# Engineering a nanobody against WHI2-like protein P4H10.16c

The target was WHI2-like protein P4H10.16c from *Schizosaccharomyces pombe*.

Target sequence: MSVITQAQEIPTVAANPDFNYEGDPIIIQLCDRDTVFELSRDQLLGLPESILMCLFPRGLLLDYEIQECQLTQRPLIFQTADFDPSLLQYILNYFQMAENRTANDEIALSPPPPSFPGKCGIILLKEDIEFFILPPISPTTNIAIEVSPNDLLKLKQRVAQRLLQQKKIFDCLHLENSTSEGSAEKNLVRMLCYSGFHEDDEWKRRIQEPHRACITSVTLTNLDFSADQGPVSDPEYFPVYHKLLLFWQKPARKCWWDSSTSITYNGIEFATWVRRVWTLELAVLGANTYETAAV

Starting nanobody, numbered sequentially rather than by an antibody scheme: QVQLVESGGGMVQPGGSLRLSCAASGFTFSRYAMSWVRRAPGKGPEWVSTISWSGDYTSYADSVKGRFTISRDNAKNTLYLQMNSLKPEDTALYYCAARTFYVSGSTYPSEWDYWGQGTQVTVSS

The two are predicted to dock like this:
Amino acid sequence: MSVITQAQEIPTVAANPDFNYEGDPIIIQLCDRDTVFELSRDQLLGLPESILMCLFPRGLLLDYEIQECQLTQRPLIFQTADFDPSLLQYILNYFQMAENRTANDEIALSPPPPSFPGKCGIILLKEDIEFFILPPISPTTNIAIEVSPNDLLKLKQRVAQRLLQQKKIFDCLHLENSTSEGSAEKNLVRMLCYSGFHEDDEWKRRIQEPHRACITSVTLTNLDFSADQGPVSDPEYFPVYHKLLLFWQKPARKCWWDSSTSITYNGIEFATWVRRVWTLELAVLGANTYETAAV
Amino acid sequence: QVQLVESGGGMVQPGGSLRLSCAASGFTFSRYAMSWVRRAPGKGPEWVSTISWSGDYTSYADSVKGRFTISRDNAKNTLYLQMNSLKPEDTALYYCAARTFYVSGSTYPSEWDYWGQGTQVTVSS
């Protein structure tokens, strides 16, 4: 059973729109890691809300903290929750590259939406996997077969490798097993493909947490508002453009269990249960920023 | 038009020193993190060092720690790499690269926004 839910509208990182800050960089220290990031206030505020919730699950009163640091002459260093540095680096780099293309006066031929004049959209699709390995019950003892801690780690690594080999984003939805044309999963994939995804797209960045039986996968893509998103021969359809605006109005989550995988280790077959959480969010960038002088 | 122009390469004997420079134009240099990346003959790119906007944070590859020092002069829009105790293994084409954020630790060249053309460093006896 899966559920798609809408996120709350309260921002995780609070900023004061009247606060004019053009000063020192902000330092983010990832929890329990030596990794630091140095970035601008605007770069931090421009991250997708779902990523900010991962970094600051208790929230951050950013402009208040900046003012307090200025008054007390403390450096602008903020601790985050644990987050993989390569994922954050991927996200920051993607937004930088998208902003540079807009700033270099490359004309986007796709018409902007009415509520996004002069802006472009970046879609975040994130999958969080937690998996569980279920030893079989011995028919002679009626208890689970015991697995040593070292063998359990090897088994977790094999399950993770199998899951990582499933590179295609939509394969985990098992659309080929559905006989319904109106299934929630088919409708979700249809809207994602209208938004700029392709049915055979692969995850762009994946991180395994080896001791926690967890995998995180992220793909960023540009929202495509092209009028030719696909043939719609049914005259009763709303314009794809308006459907996309309604679909991406707020971030959404889909949570479900996937039990389609088993694995054999030392002659014993282990069932696996996989909990998947998808996070879907549209982030919007301005199209009118430039820093280059005419040359 | 963004430009990064490296200079200061040349031939030196093992144990010698060189100082590389990278002159930047066409963007706000003080808002970019800067890196040195090198490519040895027959090998792929290898990250060498990164410095934050302000210069307060630096990172180095293990192969160069203690021998190389990255620095920057934001008033002159120039990035530097002081290379001491040079080894034949340091022979490579050295590039500077820029992006709008700093992260500590190694990064790969495909994640950088702007690149220079490179300057050759040759260490031979």
């Amino acid at each position: 059973m899966s559920v798609i839910t809408q996120a709350q509208e309260i921002p995780t990182v609070a900023a004061n729109p009247d606060f004019n800050y053009e000063g020192d960089p902000i330092i983010i220290q990832l929890c329990d890691r030596d990794t630091v990031f140095e970035l601008s206030r605007d770069q931090l505020l421009g991250l997708p809300e779902s990523i900010l919730m991962c970094l600051f699950p208790r929230g951050l009163l950013l402009d208040y903290e900046i003012q307090e640091c200025q008054l007390t002459q403390r450096p602008l260093i903020f601790q985050t929750a644990d987050f993989d540095p390569s994922l954050l680096q991927y996200i920051l780099n993607y937004f930088q590259m998208a902003e540079n293309r807009t700033a270099n006066d490359e004309i986007a031929l796709s018409p902007p939406p009415p509520s996004f004049p002069g802006k472009c959209g970046i879609i975040l699709l994130k999958e969080d996997i937690e998996f569980f390995i279920l030893p079989p019950i011995s028919p002679t003892t009626n208890i689970a077969i015991e697995v040593s801690p070292n063998d359990l780690l090897k088994l977790k690594q094999r399950v993770a490798q199998r899951l990582l080999q499933q590179k295609k984003i939509f394969d985990c939805l098992h659309l080929e097993n559905s006989t319904s044309e109106g299934s929630a999963e088919k409708n979700l994939v249809r809207m994602l493909c209208y938004s700029g995804f392709h049915e055979d797209d692969e995850w762009k960045r994946r991180i395994q947490e080896p001791h926690r039986a967890c995998i995180t996968s992220v793909t960023l893509t540009n929202l495509d508002f092209s009028a030719d998103q696909g043939p719609v021969s049914d005259p009763e359809y709303f314009p794809v453009y308006h459907k996309l605006l309604l679909f991406w109005q707020k971030p959404a989550r889909k949570c479900w269990w996937d039990s389609s995988t088993s694995i054999t280790y030392n002659g014993i077959e282990f069932a696996t249960w996989v909990r998947r959480v998808w996070t879907l969010e549209l982030a919007v960038l301005g199209a009118n920023t430039y820093e280059t002088a005419a040359v | 038009q963004v430009q990064l122009v490296e200079s200061g390469g040349g031939m030196v004997q093992p144990g010698g020193s060189l100082r590389l420079s990278c002159a930047a134009s066409g963007f706000t240099f003080s808002r970019y993190a800067m890196s040195w990346v090198r490519r040895a003959p027959g090998k792929g790119p290898e990250w060498v060092s990164t410095i934050s906007w302000s210069g307060d944070y630096t990172s180095y590859a293990d192969s160069v720690k203690g021998r190389f020092t990255i620095s920057r002069d934001n008033a002159k829009n120039t990035l530097y790499l002081q290379m001491n105790s040079l080894k034949p293994e340091d022979t490579a084409l050295y590039y500077c690269a820029a992006r709008t954020f700093y992260v500590s630790g190694s990064t790969y060249p495909s994640e950088w926004d702007y690149w220079g053309q490179g300057t050759q460093v040759t260490v031979s006896s």

All structures and outcomes below were predicted computationally, and none was tested by experiment.

## The CDR2 tryptophan and the CDR3 salt bridge

The first mutant was p.Trp53His + p.Ser54Lys + p.Glu111Trp. In the binder's CDR2, Trp53 lay against target Pro25, Glu38, Leu39 and Ser40, with a backbone hydrogen bond to Glu38, which the neighbouring Ser54 only grazed. In CDR3, Glu111 formed a salt bridge with target Arg205.

These replacements were expected to weaken the complex greatly. The mutant could not be placed on the target with confidence, so no new contacts could be assigned. Shrinking a broad aromatic surface while removing a charge pair probably cost too much, although the share of each replacement was unknown. The starting sequence remained the working design.

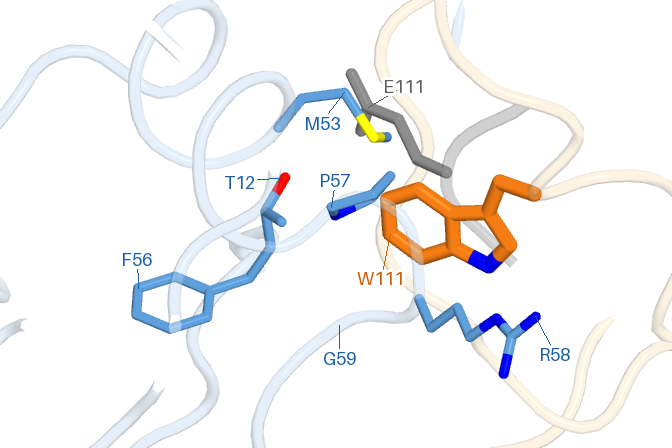
Close-up of p.Glu111Trp with the old binder laid onto the new pose, showing the old side chain in gray, the new one in orange, and target Thr12, Met53, Phe56, Pro57, Arg58 and Gly59 in blue. These views use one predicted model apiece and draw its polar contacts as dashes; the text follows the consensus of the predictions, so the two can differ.

## The framework and the loop margins

The next mutant, p.Lys43Glu + p.Leu93Val + p.Ser106Lys, altered two framework residues and one in CDR3, none in steady contact with the target. So edited, the binder was predicted to bind about as strongly as before. The new residues also stayed clear of the target, which probably explained why the charge changes mattered so little. The working design was retained.

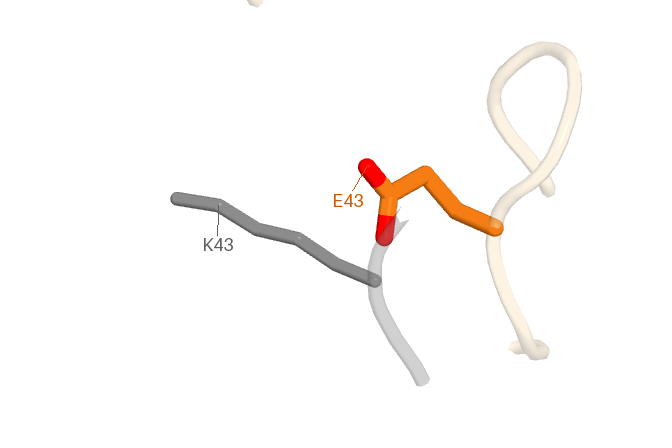
Close-up of p.Lys43Glu, with no target residue near enough to draw.

The replacement p.Ala23Thr involved a framework alanine outside the interface. With it, modelled binding came out about equal to that of the working design. Thr23 made no contact either. Elsewhere, binder Ser106 gained a hydrogen bond to target Gln89 and binder Glu111 settled against target Asn93, apparently to little benefit. The replacement was not kept.

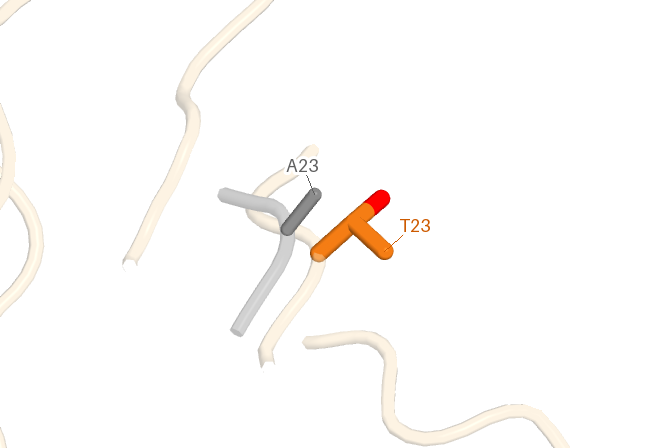
Close-up of p.Ala23Thr, with no target residue in range.

The mutant p.Ala23Thr + p.Trp47Phe + p.Ser106Lys joined two earlier replacements to a smaller framework aromatic. None of the original residues touched the target consistently. For this variant, binding was expected to be on par with the working design's. Lys106 hydrogen-bonded to target Gln89, but through its backbone, which did not require a lysine. Meanwhile, binder Thr100 and Asp113 lost contacts with target Gln96. Gains and losses may have cancelled, and the mutant was set aside.

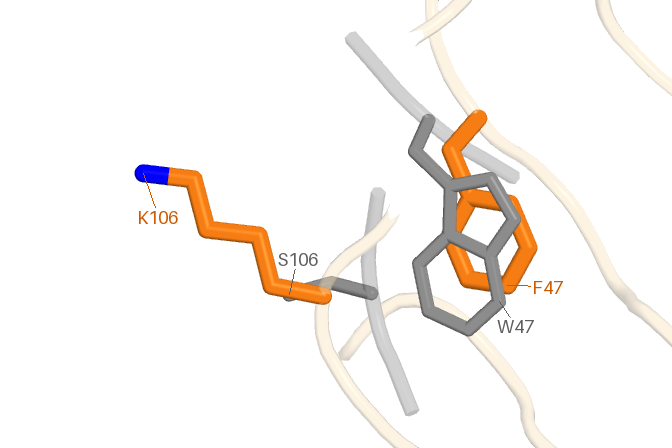
Close-up of p.Ser106Lys and p.Trp47Phe, with no target residue close enough to show.

In CDR1, p.Ser30Arg put a long, positive side chain in place of a serine that had no regular partner on the target. It was expected to leave the strength of the complex essentially unchanged. Arg30 and its neighbour Arg31 both formed salt bridges with target Glu22, while binder Val103 and Asp113 lost packing against target Gln89 and Gln96, respectively. Surface charge pairs often barely repay the cost of shedding water, which may have applied here. The working design kept Ser30.

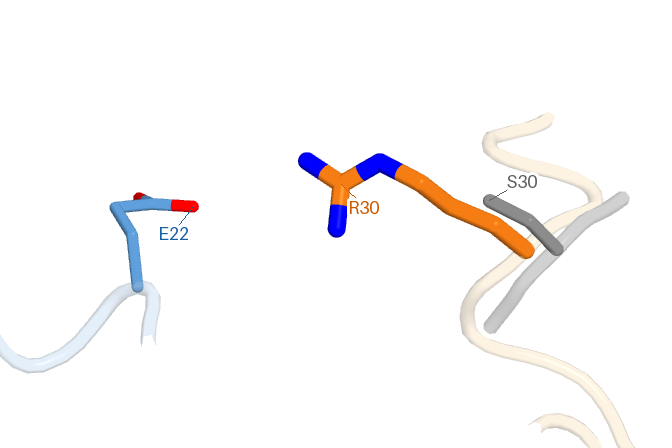
Close-up of p.Ser30Arg with target Glu22.

## The framework and the base of CDR3

The mutant p.Gly44Glu + p.Trp47Phe + p.Ser49Gly + p.Leu79Phe + p.Trp112Tyr changed four framework positions and one in CDR3. None of the outgoing residues had a lasting contact with the target. With these replacements, the binder was predicted to bind more strongly, and all five entered the working design.

Tyr112 just brushed target Met97, and the new framework residues stayed out of contact. Binder Glu111 gained packing against target Asn93, while binder Trp53 drew away from target Leu39. These small shifts did not explain the gain. Better support for the binding loops was one possibility, but no single replacement could be credited.

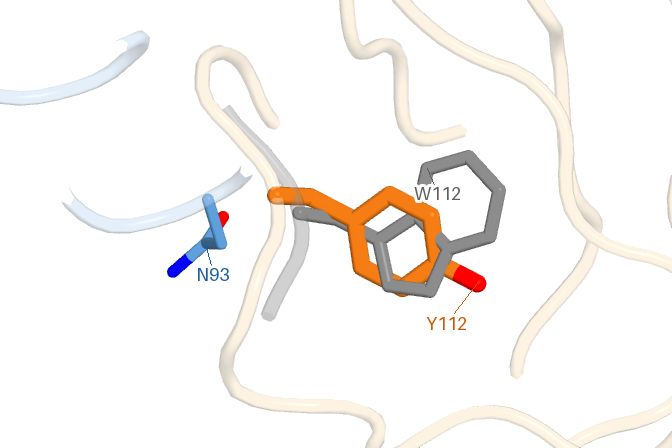
Close-up of p.Trp112Tyr with target Asn93.

## CDR2 and the target's strands

The replacement p.Ser59Asp added a negative charge at a CDR2 position that did not engage the target. Computed binding came out about level with the working design's. Asp59 likewise found no partner. Binder Arg31 gained hydrogen bonds to the backbone of target Glu22 and Gly23, while binder Ser104 lost its bonds to target Val36, perhaps an even exchange. Ser59 was retained.

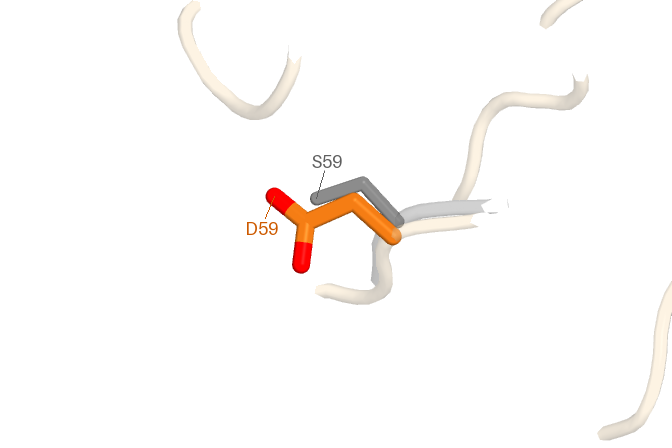
Close-up of p.Ser59Asp, with no target residue near enough to appear.

The mutant p.Trp53Tyr + p.Tyr57Val altered two CDR2 aromatics. In the working design, Trp53 rested on target Pro25 and Glu38 and hydrogen-bonded to the latter, while Tyr57 covered target Ile27 and Val36. For this variant, binding was expected to be far weaker than the working design's.

Tyr53 remained well engaged, lying against target Ile27, Glu38 and Leu39, keeping the backbone bond to Glu38 and adding a hydrogen bond to Gln43. Val57, however, scarcely reached target Gln29 and Val36. Valine was probably too short to cover the hydrophobic patch on these strands, although the double replacement did not isolate that effect. Neither change was kept.

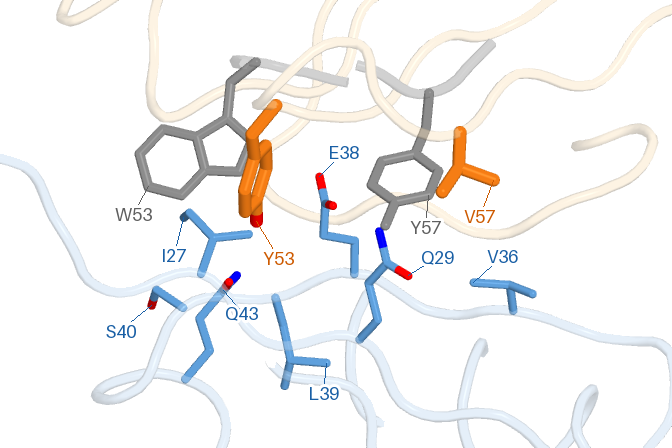
Close-up of p.Trp53Tyr + p.Tyr57Val with target Ile27, Gln29, Val36, Glu38, Leu39, Ser40 and Gln43.

## CDR1 and a framework proline

In p.Phe29Tyr + p.Pro88Thr, neither the CDR1 phenylalanine nor the framework proline had been in steady contact with the target. The pair was expected to leave the complex about as stable as before. The new residues also lay outside the interface, consistent with a small effect. Binder Arg31 and Ser52 gained hydrogen bonds to the target, while binder Glu111 lost one to target Gln89. The working design stood.

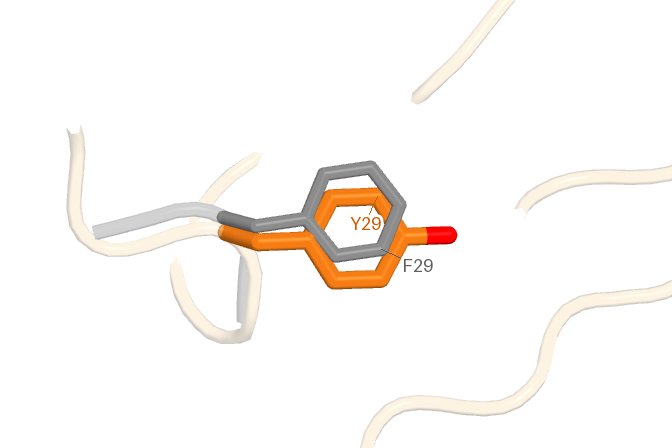
Close-up of p.Phe29Tyr, with no target residue within drawing distance.

The next mutant carried p.Pro88Thr alone, removing the same non-contacting proline. Edited this way, the binder was predicted to bind less strongly. Thr88 did not touch the target, yet binder Trp53 shifted from target Pro25 and Glu38 toward Ile27 and Leu39, losing a hydrogen bond to Glu38. Proline restrains the backbone, but the contacts did not explain why its removal was unfavorable alone and tolerated alongside Tyr29. Pro88 stayed.

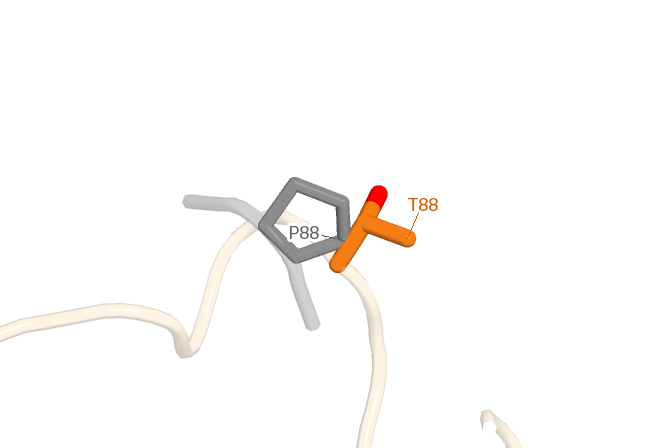
Close-up of p.Pro88Thr, with no target residue nearby to draw.

## CDR3 and the target's helical face

The replacement p.Asp113Glu lengthened an acidic CDR3 side chain by one methylene group. Asp113 had leaned on target Gln96 and hydrogen-bonded to target Asn100. With glutamate, predicted binding came out slightly stronger, and the mutant became the working design.

Glu113 lay against target Asn100, without the hydrogen bond in this model. Binder Phe101 gained packing against target Gln96, and new hydrogen bonds linked binder Arg31 and Ser106 to target Glu22 and Gln89, respectively. The extra reach may have let CDR3 sit a little more comfortably along the helix.

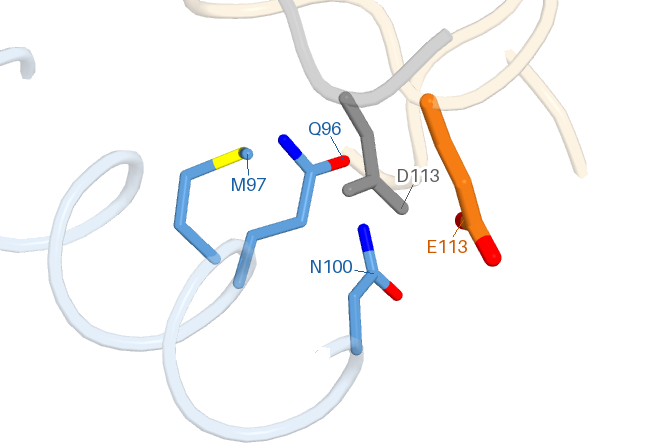
Close-up of p.Asp113Glu with target Gln96, Met97 and Asn100.

## CDR2 and CDR3 across the strands and helix

The replacement p.Trp53Asn exchanged the large CDR2 ring for a small amide. Trp53 had contacted target Pro25, Glu38 and Leu39, bonding to Glu38 through both backbone and side chain. For this variant, binding was expected to be weaker than the working design's. Asn53 preserved only the backbone bond, and binder Tyr57 lost contact with target Ile27. The position seemed to need a broad packing surface that asparagine could not supply, and Trp53 was retained.

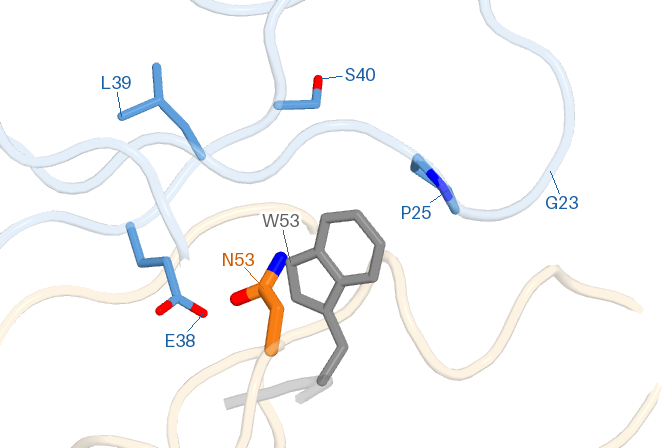
Close-up of p.Trp53Asn with target Gly23, Pro25, Glu38, Leu39 and Ser40.

The mutant p.Thr50Ala + p.Leu93Val trimmed a CDR2 residue and a framework residue, neither of which bore on the target. The pair was expected to strengthen the complex, and both were carried into the working design.

Ala50 and Val93 made no direct contact, but CDR3 packed differently. Its Phe101 gained target Phe37 and Gln89 while leaving Gln96, and its Tyr108 reached target Ser86, although Thr100 and Ser106 in the same loop lost backbone hydrogen bonds. A smaller residue at position 50 may have given the loop room to settle. Val93 had appeared earlier in a neutral mutant, which pointed toward Ala50 without isolating it.

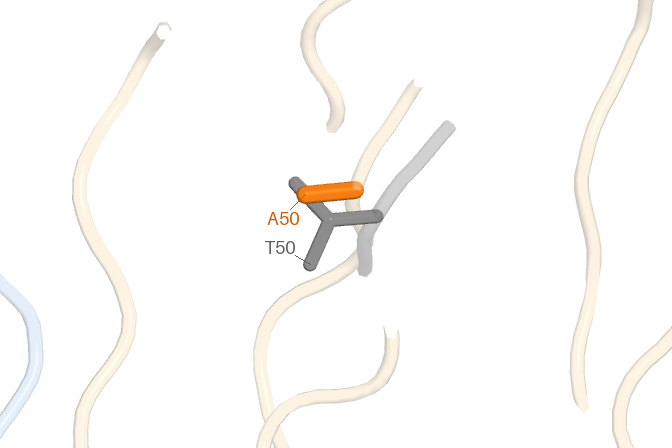
Close-up of p.Thr50Ala, with no target residue close enough to include.

The mutant p.Trp53Tyr + p.Glu113Leu changed both loops. Binder Trp53 had rested on target Pro25 and Glu38 and hydrogen-bonded to Glu38. Binder Glu113 by now lay along target Gln96, Met97 and Asn100, with a hydrogen bond to Asn100. So edited, the binder was predicted to bind about as strongly as the working design.

Leu113 kept the same packing partners without the hydrogen bond, suggesting that reach mattered more than charge. Tyr53 made the same contacts as it had beside Val57, which strengthened the suspicion that losing Tyr57 had caused that earlier large drop. Opposing effects of Tyr53 and Leu113 could not be excluded, and neither was adopted.

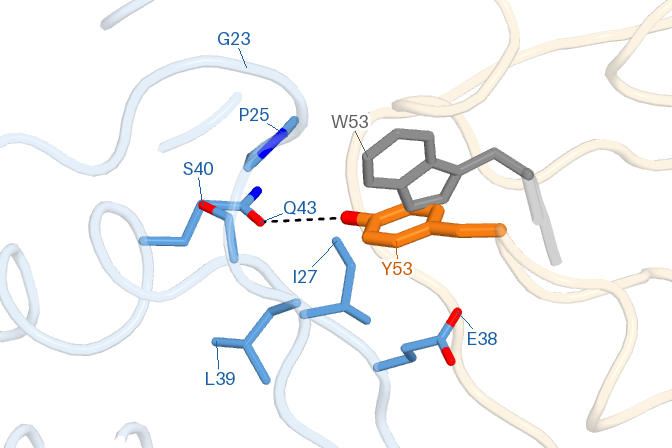
Close-up of p.Trp53Tyr with target Gly23, Pro25, Ile27, Glu38, Leu39, Ser40 and Gln43.

## The interface as a whole

The best design carried p.Gly44Glu + p.Trp47Phe + p.Ser49Gly + p.Thr50Ala + p.Leu79Phe + p.Leu93Val + p.Trp112Tyr + p.Asp113Glu. Its interface was modelled with confidence, and its predicted binding was far stronger than the starting nanobody's.

Final sequence: QVQLVESGGGMVQPGGSLRLSCAASGFTFSRYAMSWVRRAPGKEPEFVGAISWSGDYTSYADSVKGRFTISRDNAKNTFYLQMNSLKPEDTAVYYCAARTFYVSGSTYPSEYEYWGQGTQVTVSS

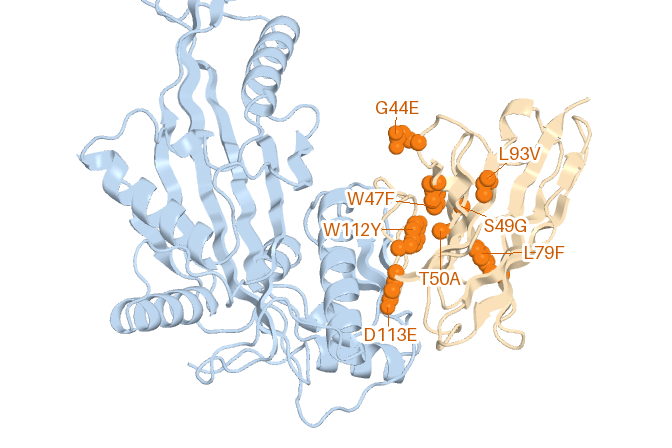
The whole final complex, with the target in pale blue, the binder in pale orange and side chains that differ from the start as orange spheres.

On the target's strands, the predictions favored large aromatics in CDR2. Binder Trp53 covered target Pro25 and Glu38, with tyrosine a possible substitute, and binder Tyr57 covered target Ile27 and Val36. The small hydroxyl side chains of binder Ser52 and Ser54 added hydrogen bonds to target Glu38.

In CDR3, Phe101 bridged target Phe37 and the helical residues Gln89, Leu92 and Asn93. Binder Tyr102 and Ser104 paired backbone to backbone with target Glu38 and Val36, and binder Thr100 hydrogen-bonded to target Gln43 and Gln96. These binder positions were never varied, so their importance was inferred from contacts alone. The favored designs also kept an acid at binder position 111 for target Arg205, and a side chain at 113 long enough to lie along target Gln96, Met97 and Asn100.

The predictions argued against small side chains at binder position 53, probably also at 57, and against introducing Thr88 alone. Extra charge at the margins offered no evident benefit. The clearest predicted gains came from preserving the main contact residues while changing positions that made little or no contact themselves.